Interviewer: The target is an IS3 family transposase from uncultured Fusobacterium sp., with this sequence: MRRGSDIRKYLHLKFLAIKEIASSNNYSIKFLCEILKVNRKSYYKWLKRIPSKREKENEIIKEKILEIHNRVEGIYSSRRMTMNINRELDKKYSCKRIYRLKKEEVISSYIRFYNEKKLQKI

The starting minibinder is: MSPREREAYRIVKGYHQAEVSVSKIKDPEEQREAALEAIRNGREAIAYYVRQGVFTPEDIQIARYADQDLIDKFPQYAGEAAAIPGDLNQ

Predicted complex (target, then binder):
């Protein structure tokens, strides 16, 4: 079955990349949309979208995971991480949710380093 | 969802950042080498996430879209890009 949701998700990520590349460098949105073959009106329509409550919550959890990870030098298990996050945020998040988000953040850090090292032109 | 929740965003951003950087190179041979290196690096990152078992089929397809966009931007290098190893045809 052809999946319209994967192309829509790709376009969402492409727009997010445009936003981050523009903010990290001195590129106009016009220039990036031209290079990356993106309709500028579609980009600005996307930009007005408000993140869902779950999306905002996941970002807060990931920031706390990273904070705790750096504080304890990466030695906490997922269960111990879950207990600390729930205590500090006064929440009852499942260990399964925290485990998944922890994996995503650790791998993101590796790829950020790899991509900056390999894809930057110096 | 946010690219930070899924590693597919890291791949997409890396490909697009490379597409922008490579597009600014004026020397044709330097541009060629940079384009092929960007494709190699992107496919290596994809392979890493596949080996780690963190990519869903949707994530793999998203990564394929980003790889194809870079190749489509530089079709003159598509033949050489086809020789670069990667698990993008699964």

Designer: All structures and mutation effects here are inferred from computer predictions, and none is measured.

Interviewer: The first variant is R6→L + Q17→A. The binder's R6 sits near the target's like-charged K9, and its Q17 grazes the target's I21 and N25. What happens?

Designer: Predicted affinity falls sharply, and the binder has no reliable placement. Both mutations are dropped, and this variant alone cannot separate their effects.

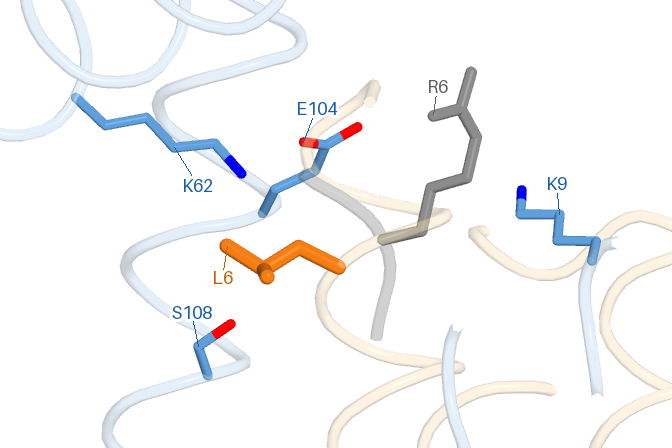
R6→L overlaid on the starting pose near target K9, K62, E104 and S108, with the old side chain gray, the new one orange and the target blue. In every panel, a dashed line is a polar contact in that particular model; a bond that most other predictions lack is treated as absent in the text.

Interviewer: What about R6→L alone, removing that positive charge near the target's K9?

Designer: Predicted binding is again much weaker, with no dependable pose, so this mutation suffices for the loss. The contacts don't explain why, since removing a like charge would ordinarily help.

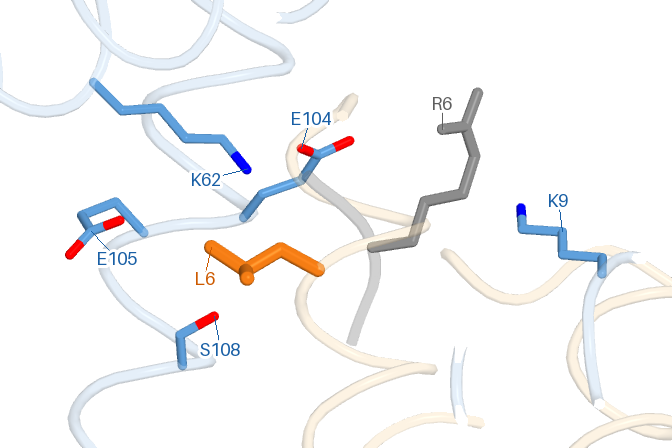
R6→L overlaid on the starting pose near target K9, E104 and E105.

Interviewer: In binder helix 3, Q61 rests against the target's D6. How does Q61→K fare?

Designer: Predicted affinity drops steeply. Lysine could in principle pair with aspartate, but no trustworthy arrangement emerges. The target's nearby R2 and R3 may make a positive charge unwelcome.

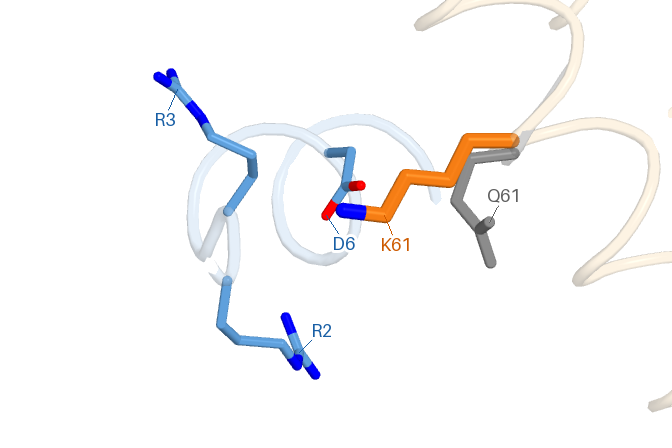
Q61→K overlaid on the starting pose beside target R2, R3 and D6.

Interviewer: E44→D shortens a side chain in binder helix 2 that only brushes the target's Y114. Does it matter?

Designer: Predicted binding is far weaker, and the pose becomes uncertain. So faint a contact hardly explains that. Aspartate favors helices less than glutamate does, which might contribute.

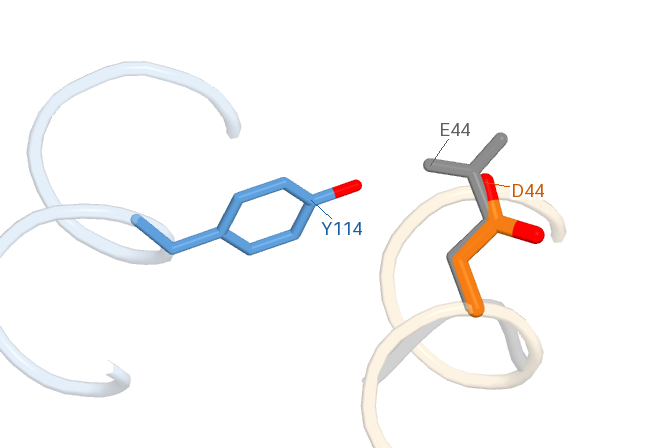
E44→D overlaid on the starting pose near target Y114.

Interviewer: And A38→E, at a helix 2 position with no consistent target contact?

Designer: It brings a large fall in predicted affinity and no credible pose. There is no lost contact to blame, though a larger, charged residue could disturb the binder's own packing.

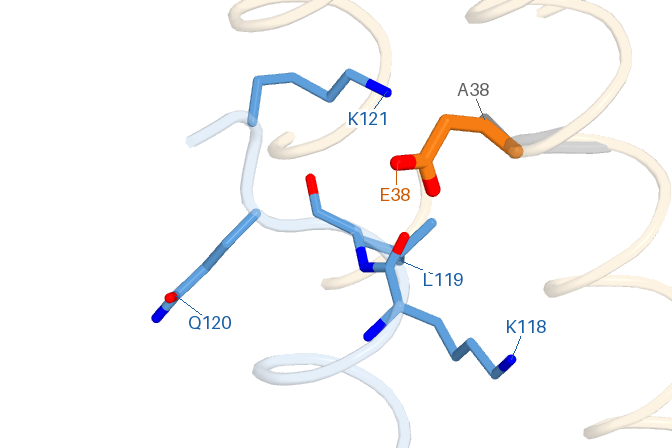
A38→E overlaid on the starting pose near target K118, L119, Q120 and K121.

Interviewer: E19, in binder helix 1, leans on the target's L36. What does E19→H do?

Designer: Predicted binding weakens greatly, again without a settled placement. A ring may fit here less easily than a flexible chain, but so many different mutations unsettle this design that its pose may simply be fragile. The starting sequence remains the working design.

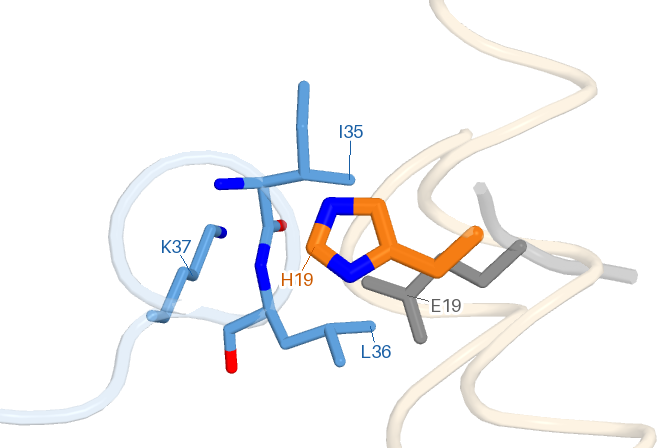
E19→H overlaid on the starting pose beside target I35, L36 and K37.

Interviewer: Farther along helix 1, the binder's K24 lies against the target's Y27 and hydrogen-bonds to it. What comes of K24→L?

Designer: Predicted affinity rises, and this becomes the working design. Leucine gives up the hydrogen bond but touches both Y27 and F31 on the target, and those aromatic rings probably suit a nonpolar partner. The pose also shifts. The binder's E5 gains a salt bridge to the target's K9, while its R10 and Y49 leave the target's R112 and I111, respectively.

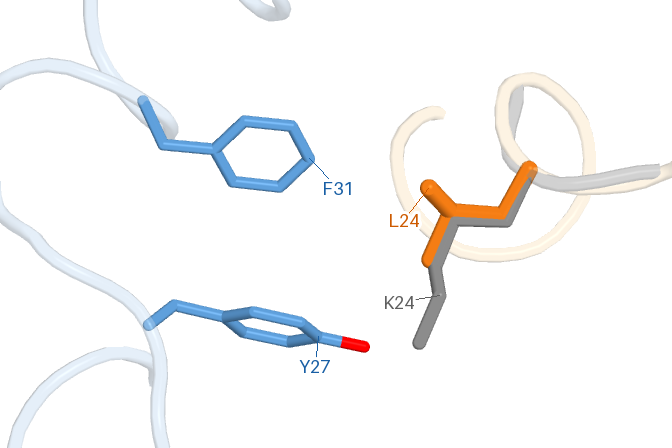
K24→L beside target Y27 and F31, with the earlier binder overlaid on the new pose.

Interviewer: The binder's K13, also in helix 1, touches the target's A17 and forms a salt bridge with its E20. How about K13→I?

Designer: Predicted binding is weaker, so lysine stays. Isoleucine contacts the target's A17, E20 and I21, but cannot make the salt bridge. The extra nonpolar contact apparently doesn't repay leaving that glutamate without its charged partner.

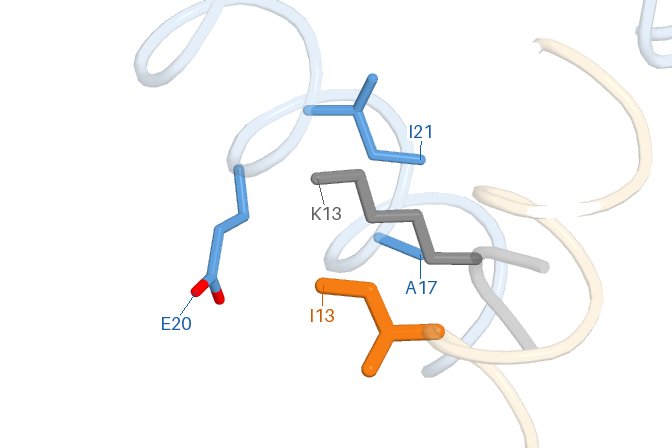
K13→I beside target A17, E20 and I21.

Interviewer: A8→L enlarges a helix 1 residue that has no regular contact with the target. What is the result?

Designer: Stronger predicted binding, and L8 joins L24 in the working design. It reaches the target's L13, probably covering hydrophobic surface that alanine is too short to reach. The pose adjusts too, with added packing of the binder's H16 against the target's Y10 and the binder's I62 against the target's D6.

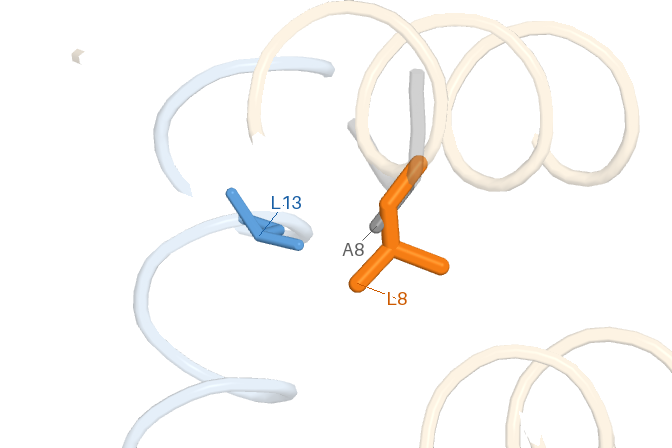
A8→L beside target L13, with the earlier binder overlaid on the new pose.

Interviewer: In this design, the binder's R6 has no lasting target contact. What does R6→L do now?

Designer: Predicted affinity is essentially unchanged, and arginine is retained. Leucine makes no lasting contact either. The mutation that upset the starting design is tolerated here, perhaps because the added leucines anchor the binder more securely.

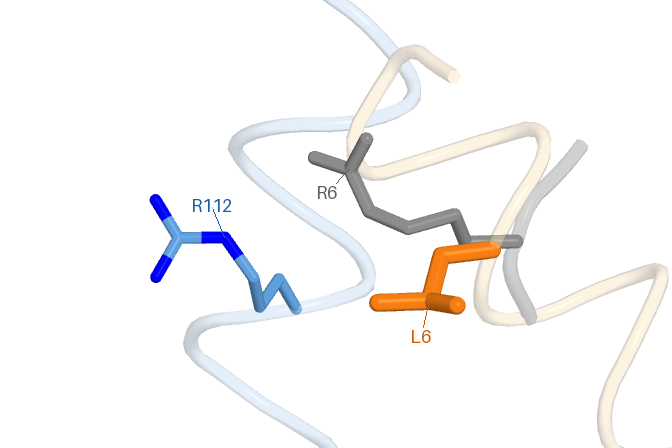
R6→L near target R112.

Interviewer: Take Q17→F + E19→R, both in helix 1. The binder's Q17 skims the target's I21, and its E19 still rests on the target's L36.

Designer: Predicted affinity falls a long way, leaving no reliable pose, and neither mutation is kept. Phenylalanine might crowd the interface, or arginine might be repelled by the target's nearby K37. Either or both could be responsible.

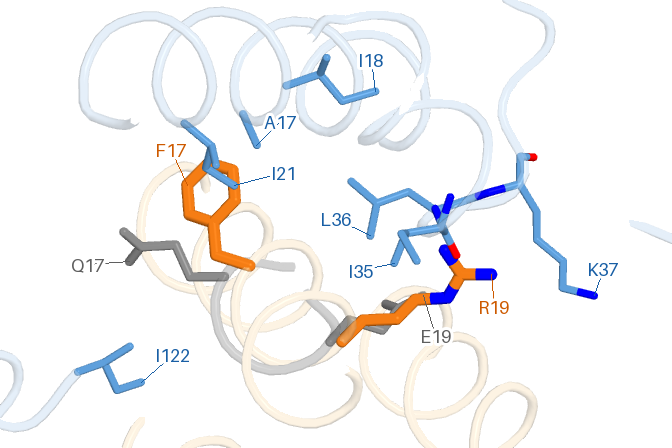
Q17→F + E19→R overlaid on the working design's pose near target I21, L36 and K37.

Interviewer: What about the loop mutations M1→L + V54→R? The backbone of the binder's M1 hydrogen-bonds to the target's E59, while its V54 has no persistent contact.

Designer: Predicted binding weakens, so the pair is set aside. Neither new residue holds a contact with the target. The lost hydrogen bond may matter, but leucine has the same backbone groups, and arginine's share is unknown.

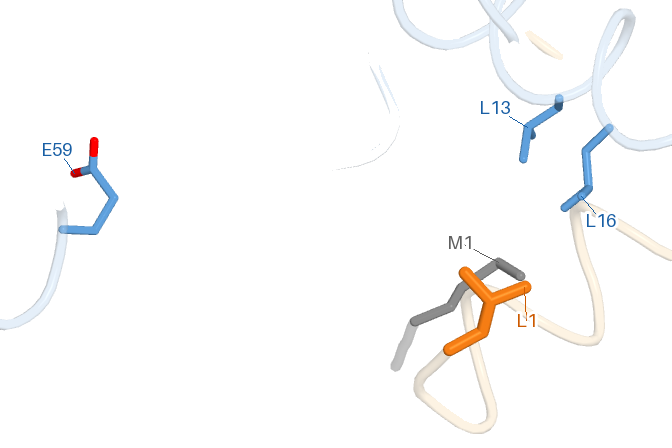
M1→L with target L13, L16 and E59.

Interviewer: Q17→T puts a shorter polar residue at that glancing contact with the target's I21. Any effect?

Designer: Predicted affinity holds about level, and glutamine stays. Threonine only grazes the same target residue, so little seems to be gained or lost.

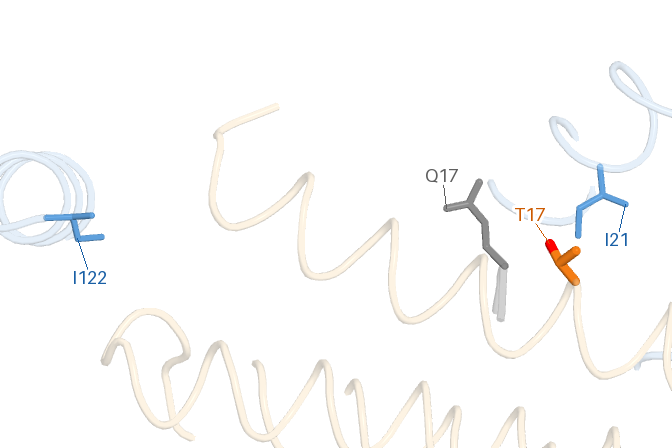
Q17→T near target I21 and I122.

Interviewer: Now H16→V + R51→E. In binder helix 1, H16 touches the target's Y10, K14 and L36 and hydrogen-bonds to that tyrosine. The binder's R51, in helix 2, makes no steady contact.

Designer: Predicted binding is stronger, and both mutations enter the working design. Valine loses the hydrogen bond and nestles among the target's A17, I21 and L36, while the binder's E51 stays out of contact. As the pose shifts, the binder's Y9 gains a hydrogen bond to the backbone of the target's A17, and the binder's V20 takes over from its S23 against the target's I35.

Valine plausibly suits that nonpolar patch. However, R51→E also makes the binder more negative toward a target rich in lysine and arginine, so the credit belongs to the pair.

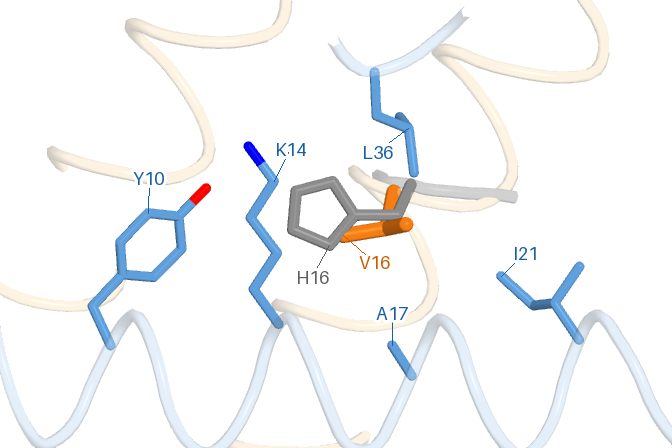
H16→V among target Y10, K14, A17, I21 and L36.

Interviewer: In helix 3, the binder's E58 lies near the target's D6, another negative charge. What does E58→D give?

Designer: No real change in predicted affinity, so it isn't adopted. Aspartate now touches the target's D6, but the like charges remain neighbors, leaving the chemistry much the same.

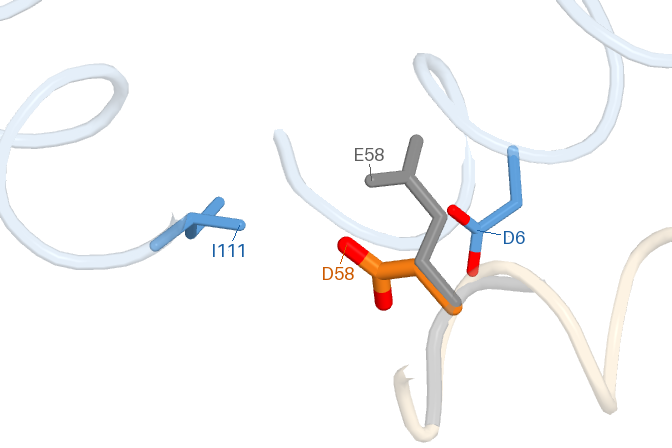
E58→D with target D6 and I111, the earlier binder overlaid on the new pose.

Interviewer: E19→Q removes the charge from the binder residue resting on the target's L36. How does that compare?

Designer: Predicted binding is about the same, and glutamate stays. Glutamine keeps the contact, although the binder's Y9 loses its hydrogen bond to the backbone of the target's A17. Negative charge seems dispensable here. Given the histidine result, a glutamate-like shape may matter more, though that variant has a different background.

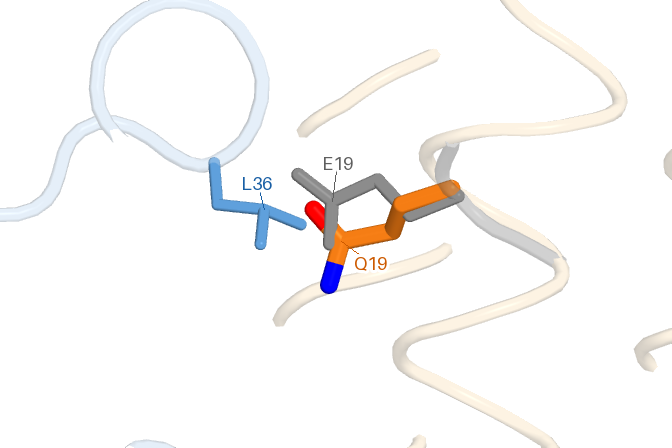
E19→Q beside target L36, with the earlier binder overlaid on the new pose.

Interviewer: The binder's Y65, in helix 3, lies across the target's D6, I7 and Y10. What happens with Y65→W?

Designer: Predicted affinity barely moves, and the working design stands. Tryptophan keeps those contacts and reaches the target's R2. The binder's D59 and D69 gain salt bridges to the target's K9 and R2, respectively, and its E58 replaces its Q61 against the target's D6. These exposed charge pairs may add little because water competes for them.

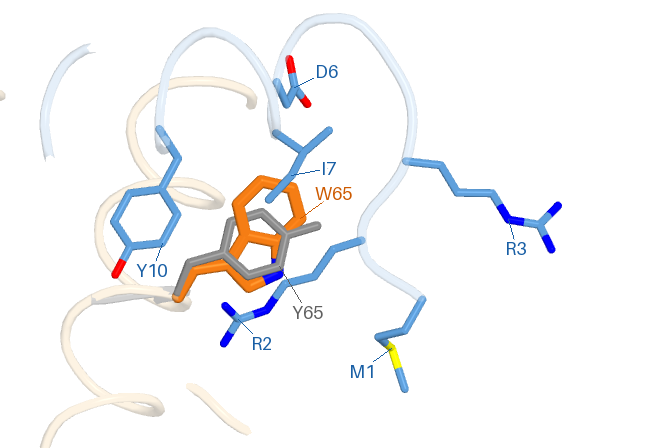
Y65→W among target R2, D6, I7 and Y10, with the earlier binder overlaid on the new pose.

Interviewer: And Y65→H, a smaller ring against the same target residues?

Designer: Predicted binding is again comparable, so tyrosine stays. Histidine still covers the target's D6, I7 and Y10. The binder's E58 hydrogen-bonds to the target's S5 and touches its D6, without the earlier close approach of charges. Rings of different sizes seem to serve equally here.

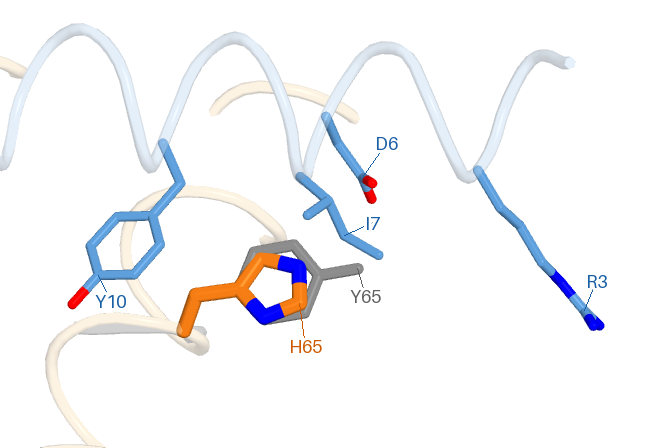
Y65→H among target R3, D6, I7 and Y10.

Interviewer: E58→R reverses the binder's negative charge next to the target's D6. What follows?

Designer: Predicted affinity stays roughly where it is, and the mutation isn't kept. Arginine forms a salt bridge with the target's D6, hydrogen-bonds to the side chain and backbone of its S5, and touches its K9. The cost of immobilizing a long side chain near that lysine may offset the gains.

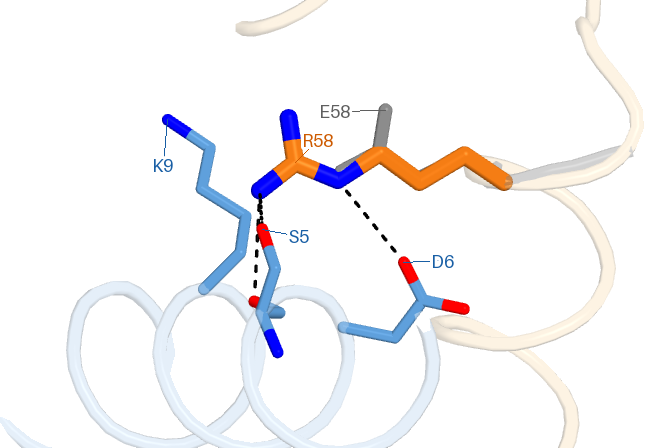
E58→R with target S5, D6 and K9, the earlier binder overlaid on the new pose.

Interviewer: Which design is best overall?

Designer: The one carrying A8→L + H16→V + K24→L + R51→E. Its predicted binding is far stronger than the starting design's, and its interface is modelled with confidence. Its sequence is: MSPRERELYRIVKGYVQAEVSVSLIKDPEEQREAALEAIRNGREAIAYYVEQGVFTPEDIQIARYADQDLIDKFPQYAGEAAAIPGDLNQ

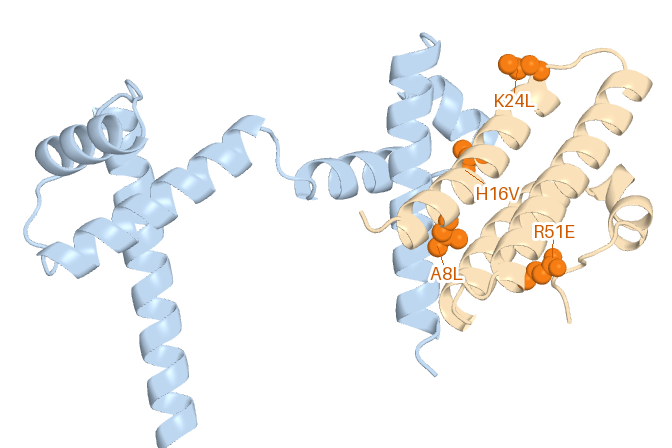
The final complex, with the target pale blue, the binder pale orange and the mutated side chains as orange spheres.

Interviewer: So what does this target want from a binder?

Designer: The predictions favor nonpolar side chains along binder helix 1. L8 and V12 meet the target's L13, V20 meets its L32, I35 and L36, and L24 meets its Y27 and F31. The binder's V16 fits among the target's A17, I21 and L36, though its benefit is seen only together with R51→E.

They also favor polar partners for the target's E20, which takes a salt bridge from the binder's K13 and a hydrogen bond from its Y9. In helix 3, the binder's I62, A66 and a ring at position 65 surround the target's Y10. The binder's D69 hydrogen-bonds to that tyrosine and pairs with the target's K14, while the binder's K73 bonds to the backbone of the target's I35. Of these helix 3 positions, only 65 is varied.

The predictions argue against K13→I and the combinations Q17→F + E19→R and M1→L + V54→R. Q61→K, E44→D, A38→E and E19→H also fare badly, but only the apparently fragile starting design is used to judge them. Extra salt bridges around the target's R2, D6 and K9 bring no clear gain, so the predictions favor covering the nonpolar patches while preserving the charge pair at the target's E20.